The target is a GrpB family protein from Gammaproteobacteria: MPKSPQKRFSQPESVKENRMAGRQITLEPYNPAWPAQFAEEEKRVREALGDVALAVHHIGSTSVPGLAAKPVIDMLIEVTGLAELDARNDAMRALGYTPRGEFGIPGRRYFIKGDVVRTHHLHAFVAASEHVTRHLAFRDYLRRHDVVMQEYAQVKFAAARDSGFQSDIYCELKNDFIARVERQALAQR

We start from this 64-residue minibinder: MSPEDIELLELLAESESGRYLVKSIFEQGATNPVEAAQDFLDATDFAEYEEIARVFRRWRRRRQ

In silico complex, binder last:
């Protein structure tokens, strides 16, 4: 049974009793400005990290031309070492990032930017980590296989609709697709 | 910490990946473990989060 939306443009009909229980998501058509937004932030991050940053990659859905996404730039950084990166946390804070440590993934340093409106997620691993391989394989697979990318877009729209735009439910609904595509991407490296 | 929060943490702790997330929640001084776990799921497109997503589904069902 649909319910009257709460006061927000995309407020869903099926909001649970606690209106603040989950983050709301916004799913936007691909924005061709996203690559430039990544490049602009890459420049700032490289300046803050200096020679600790060995490579900076645009990852996630905003890195795939044509793919609808939440308008949050995901960045992947290969670093010389985690201790060296940790020594730069104040420099990252000066750019507006909040360091989150491993945040559930051993060997990761996770950073978020944007308190009211999230703008960037930054994932850092020591160079040649398997996580770097996995992220890049997934991205590159979607870039190369337009049919799979279009299928992912449809899965995302369905998940957004069926989740009532609640972030945690949205992520759950698309997880099986992501797992399958990751396995395919890694098998074709 | 609420009974619901404790239940979520207990369900997360049943797996290795969930225990790493619980460790991270504690280390950051998070006061809302549900929000912290939602932030974790929002962070990536990766299948390794499949177990965490499954825990949320179970936890949500128990609250119904």
């Amino acid at each position: 049974m649909p319910k009257s939306p709460q006061k927000r443009f995309s407020q869903p009909e099926s909001v649970k009793e606690n209106r603040m229980a989950g983050r709301q998501i916004t799913l936007e058509p691909y924005n061709p400005a996203w690559p430039a937004q990544f490049a602009e932030e890459e420049k700032r991050v490289r300046e803050a990290l200096g020679d600790v940053a060995l490579a900076v990659h645009h990852i996630g859905s905003t890195s795939v031309p044509g793919l609808a996404a939440k308008p949050v730039i995901d960045m992947l950084i290969e670093v010389t070492g985690l201790a060296e990166l940790d020594a730069r946390n104040d420099a990252m804070r000066a750019l507006g990032y909040t360091p989150r440590g491993e945040f559930g993934i051993p060997g990761r340093r996770y950073f978020i930017k944007g308190d009211v409106v999230r703008t960037h997620h930054l994932h850092a691993f020591v160079a040649a980590s398997e996580h770097v391989t996995r992220h890049l394989a997934f991205r590159d697979y979607l870039r190369r296989h337009d049919v799979v990318m279009q299928e992912y877009a449809q899965v995302k729209f369905a998940a957004a609709r069926d989740s009532g735009f609640q972030s945690d439910i949205y992520c759950e609904l698309k997880n099986d697709f992501i797992a399958r595509v990751e396995r395919q991407a890694l098998a074709q490296r | 910490m609420s009974p619901e929060d404790i239940e979520l943490l207990e369900l997360l702790a049943e797996s290795e990946s969930g225990r790493y997330l619980v460790k991270s929640i504690f280390e950051q001084g998070a006061t809302n473990p549900v929000e912290a776990a939602q932030d974790f799921l929002d962070a990536t497109d990766f299948a390794e989060y499949e177990e965490i997503a499954r825990v949320f589904r179970r936890w949500r069902r128990r609250r119904q």

All the structures and effects here come from computational assessment of the interface, with nothing measured by experiment.

Our first candidate is L21M, in the binder's second helix, and it ranks worse than the starting design. The leucine rests against G104 in a target loop, whereas the methionine version cannot be placed reliably on the target. Perhaps a longer, more flexible side chain fits that spot less well. The starting design remains the parent sequence, the best so far and the one we build on.

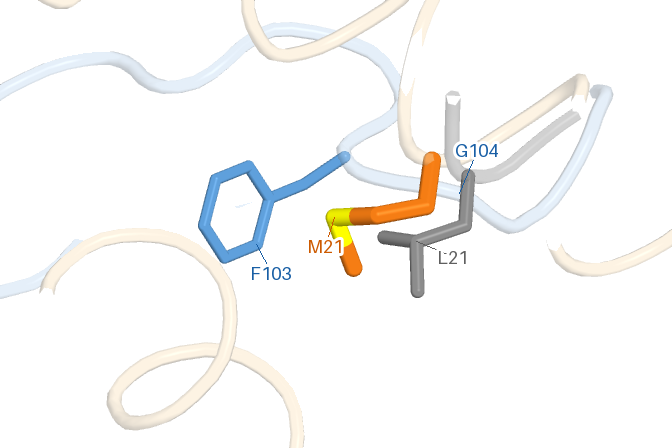
L21M beside target F103 and G104, with the old side chain in gray, the new one in orange and target residues in blue. Here and below, any dashes link polar atoms that lie close in one sampled model; only those that persist from model to model count as bonds in the text.

Next is A36V, in the third helix, which leaves the ranking about level. Alanine only grazes the target's F103, and valine makes fuller contact with the ring. Elsewhere, binder R57 gains a salt bridge to target E172, while binder A43 loses its backbone hydrogen bond to target H123. These changes may cancel out, and we keep the parent sequence.

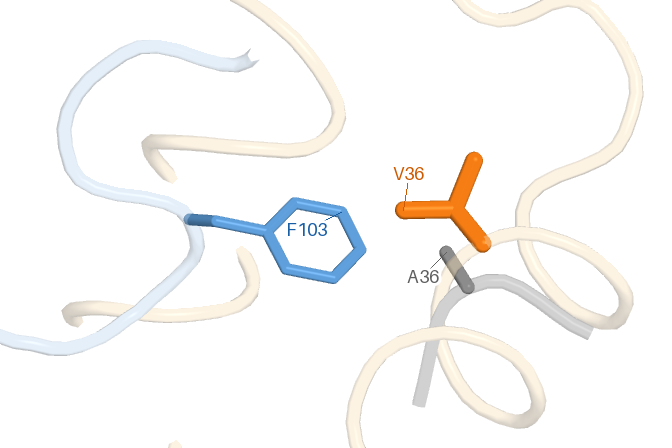
A36V next to target F103.

The pair S24Q/A43H gives a large predicted loss. In the parent sequence, S24 on helix two hydrogen-bonds to the target backbone at F103 and G104, and A43 on helix three lies against target Y110. Both are small residues close to the target, so crowding is plausible. But this candidate has no dependable pose, and we cannot blame either swap alone.

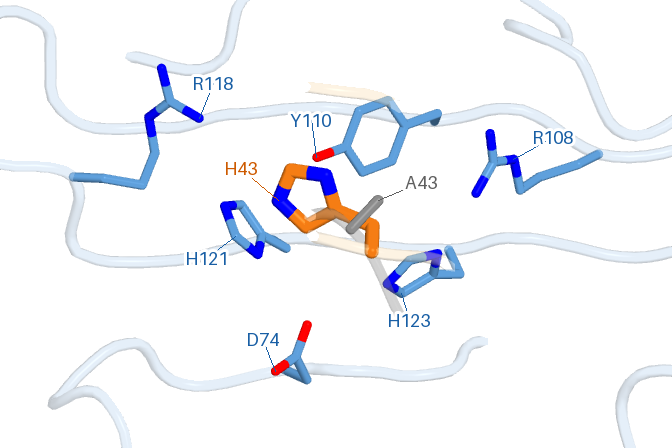
A43H among target residues including Y110, H121 and H123.

With D39Y/A53N, the binder is predicted to bind far more weakly. Its D39, on helix three, forms salt bridges with target R23 and R100, and its A53, on helix four, touches target E172. Tyrosine removes the charge that suits those arginines, which could explain the result, although the new arrangement is uncertain and the asparagine may contribute.

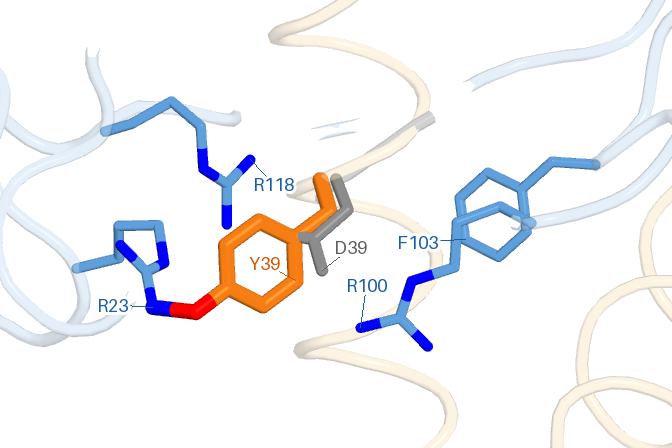
D39Y with target R23, R100, F103 and R118.

Now consider S24T/D39K, which ranks far worse than the parent sequence. No trustworthy pose emerges, so we can only reason from the old contacts. Lysine would bring a positive charge up to the target's arginines. Threonine keeps serine's hydroxyl but adds a methyl group that might crowd the target loop.

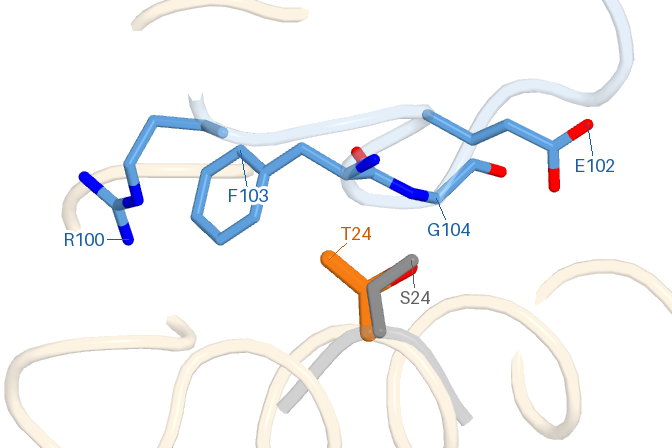
S24T laid onto the earlier design's pose, near target R100, E102, F103 and G104.

Back on helix two, L21Y brings a large predicted loss. As with methionine, the binder's placement becomes unclear. Leucine's partner, target G104, has no side chain, so the contact is with backbone, and there may be little room for a bulky ring with a polar tip.

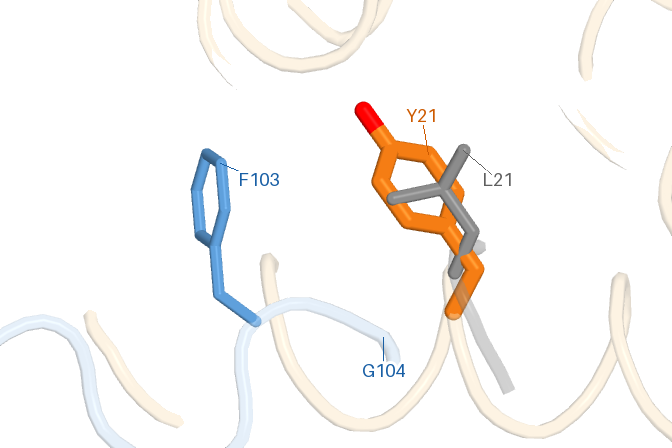
L21Y beside target F103 and G104.

The swap R60Q, on helix four, makes essentially no difference to the ranking. Arginine forms salt bridges with target D168 and E172 and leans on I169, while glutamine merely brushes that area. Those bridges apparently add little, as often happens when water competes for the charges. The parent sequence stays as it is.

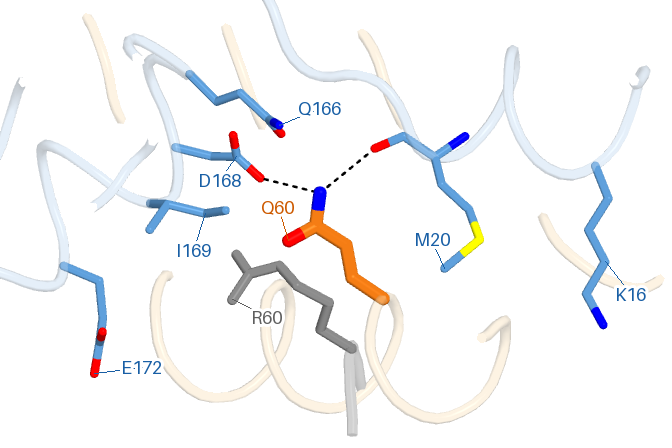
R60Q with target residues including D168, I169 and E172.

Then comes A30I, in the loop between helices two and three, and it produces a large predicted gain. Alanine has no lasting contact there, but isoleucine reaches target R100 and F103. It probably helps by covering the phenyl ring and the nonpolar stem of the arginine. The gain comes even though binder Q28 and D45 lose some polar contacts. This candidate becomes the parent sequence.

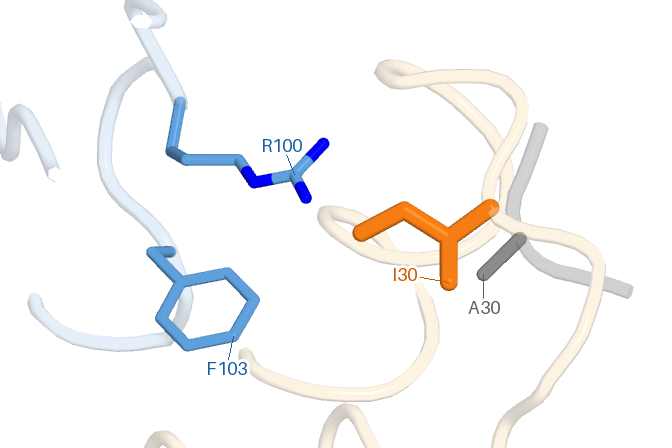
A30I with target R100 and F103.

On that background, S17T/E50A/R63N is predicted to bind more tightly. On helix four, alanine at 50 removes a negative charge near target D176 and sits against N175, while asparagine at 63 meets target M20, where arginine had no stable partner. Position 17, on helix two, only skims target G104 before and after. Relief of charge repulsion is a reasonable explanation, but no swap is tested separately. We carry all three forward.

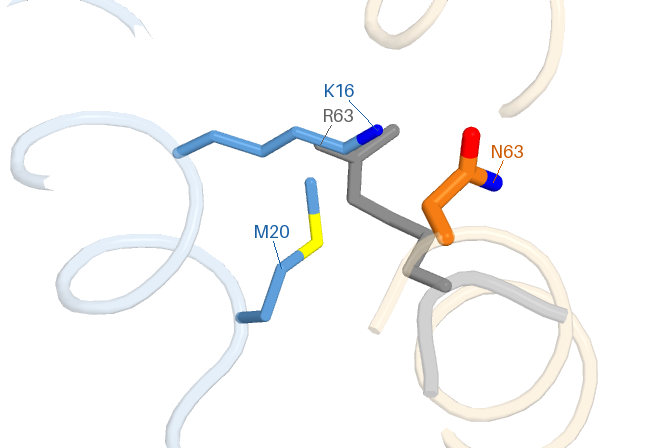
R63N near target K16 and M20, with the old binder laid onto the new pose.

For Y20I/F40N/D45A, the result is a large predicted loss, and the binding geometry is unresolved. In the parent sequence, Y20 lies against target G104 and P106, and F40 covers target F103, G104 and I105. The binder's loop residue D45 makes only glancing contacts at this stage. Stripping both aromatic rings from the same target loop seems the likeliest cause.

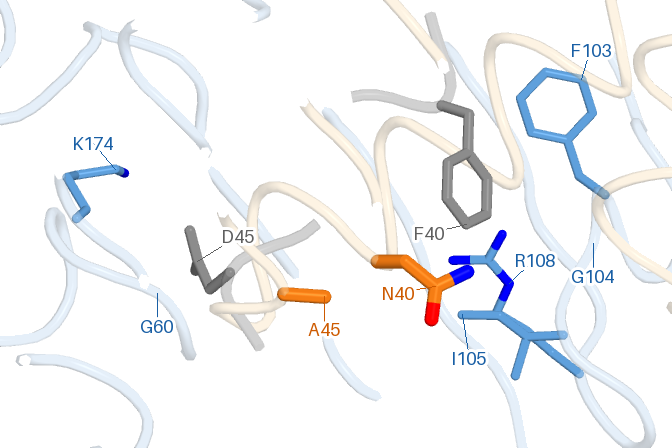
F40N/D45A laid onto the earlier design's pose, with target residues including F103, G104, I105 and K174.

The single swap L21F ranks worse. Phenylalanine touches target F103 and G104 just as leucine does, but binder F40 loses its contact with G104, and binder E27 ends up near the like-charged target E102. The ring may be nudging its neighbours. Together with methionine and tyrosine, it suggests that this site prefers leucine's compact, branched shape.

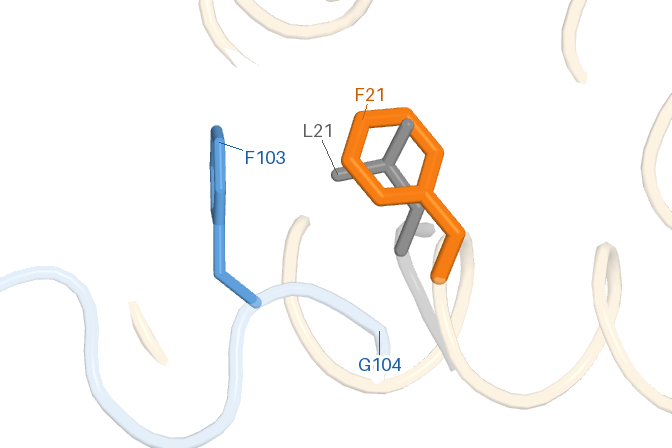
L21F beside target F103 and G104.

Restoring alanine with I30A gives a candidate predicted to bind more weakly. The contacts from position 30 to target R100 and F103 disappear, and a regained salt bridge between binder D39 and target R100 evidently does not compensate. That supports the value of nonpolar contact here, and isoleucine stays.

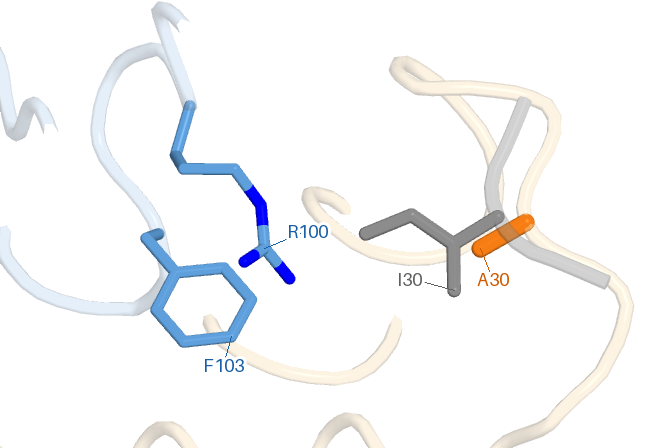
I30A with target R100 and F103.

Moving to helix three, L41I yields a predicted gain. Leucine contacts target D168, and isoleucine reaches both D168 and C171. Binder A53 also shifts from target E172 to C171, and binder A43 recovers its backbone hydrogen bond to target H123. The side chains are the same size, so branching closer to the backbone presumably fits this target helix better. I41 joins the parent sequence.

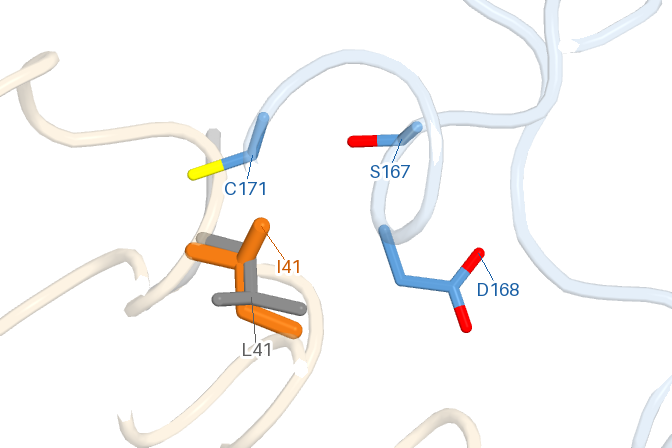
L41I alongside target S167, D168 and C171.

The candidate L21Y/K23N/D39E ranks far worse. Tyrosine still meets target F103 and G104, while asparagine gives up lysine's faint contact with target E102. The longer glutamate keeps a salt bridge to target R118 but trades R23 for R100, and binder I30 loses touch with R100. That rearrangement may be costly. Still, L21Y alone caused a large predicted loss earlier, so we cannot conclude that glutamate is harmful.

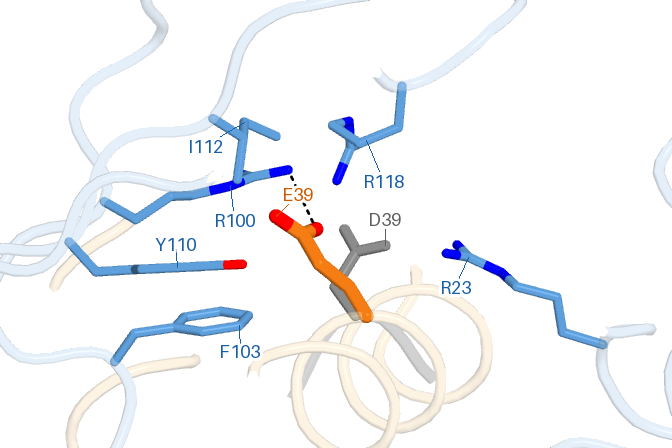
D39E among target R23, R100, F103, Y110, I112 and R118.

With F40A/A43R/N63Q, we get a predicted loss. Alanine at 40 still touches target F103 but no longer reaches G104 or I105, and binder F46 comes away from target R134 and F138. Arginine at 43 finds a salt bridge with target D74, and glutamine at 63 stays on target M20. The lost aromatic contacts may outweigh the new charge pair, though the swaps are not separated.

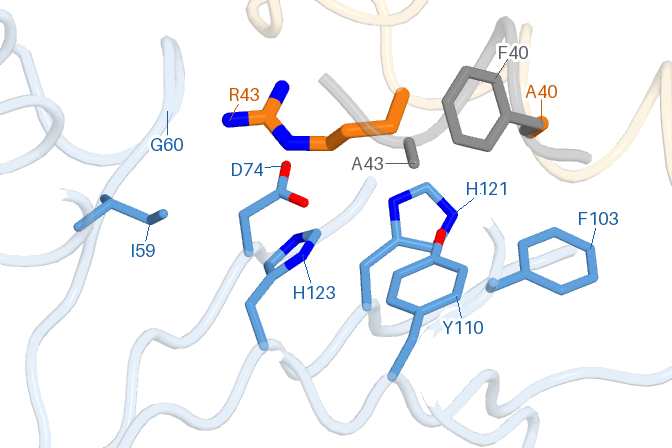
F40A/A43R with target residues including D74, F103, Y110, H121 and H123.

In the loop between helices three and four, T44I/D45K ranks better than the parent sequence. Threonine hardly reaches target H135, whereas isoleucine settles against target C171. Aspartate at 45 bonds with target Y152 and K174; lysine changes partners, forming a salt bridge with target D74 and lying against H135. The added nonpolar contact, the new charge pair or both could be responsible, and both swaps are kept.

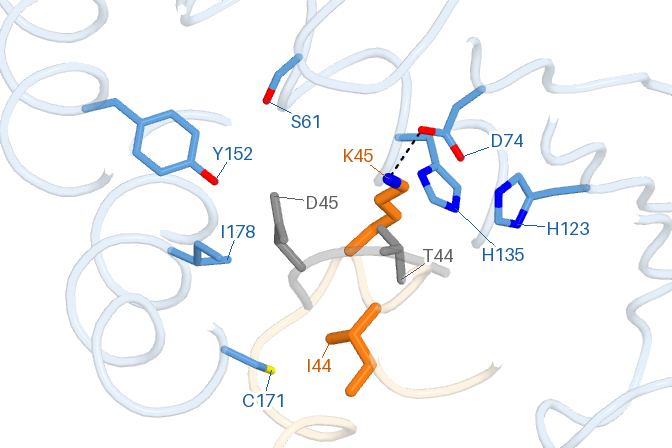
T44I/D45K with target residues including D74, H135, Y152 and C171.

That makes S17T/A30I/L41I/T44I/D45K/E50A/R63N the best candidate overall. It ranks far better than the starting design, and its interface is predicted with confidence.

Here is its sequence: MSPEDIELLELLAESETGRYLVKSIFEQGITNPVEAAQDFIDAIKFAEYAEIARVFRRWRRRNQ

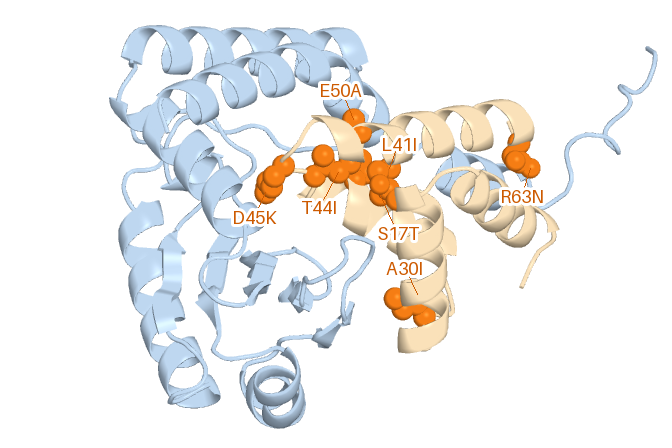
The whole final complex, with the target in pale blue, the binder in pale orange and side chains that differ from the start as orange spheres.

So what does this target want from a binder? Above all, the predictions favor nonpolar cover for the target stretch from R100 to P106, centred on F103. The clearest evidence is for isoleucine at binder position 30 and leucine at 21. Around them, the modelled interface uses aromatic rings at 20 and 40 and a small hydrogen-bonding serine at 24. On the target helix bearing D168 and C171, isoleucine at binder position 41 is preferred to leucine.

From grouped swaps, and so less firmly, the predictions favor isoleucine at 44, aspartate at 39 facing the target's arginines, lysine at 45 facing target D74, and a small neutral residue at 50 near target D176. They argue against methionine or aromatic rings at 21 and against shrinking 30 to alanine. More tentatively, they also argue against enlarging 24, removing the acid at 39 or giving up the ring at 40.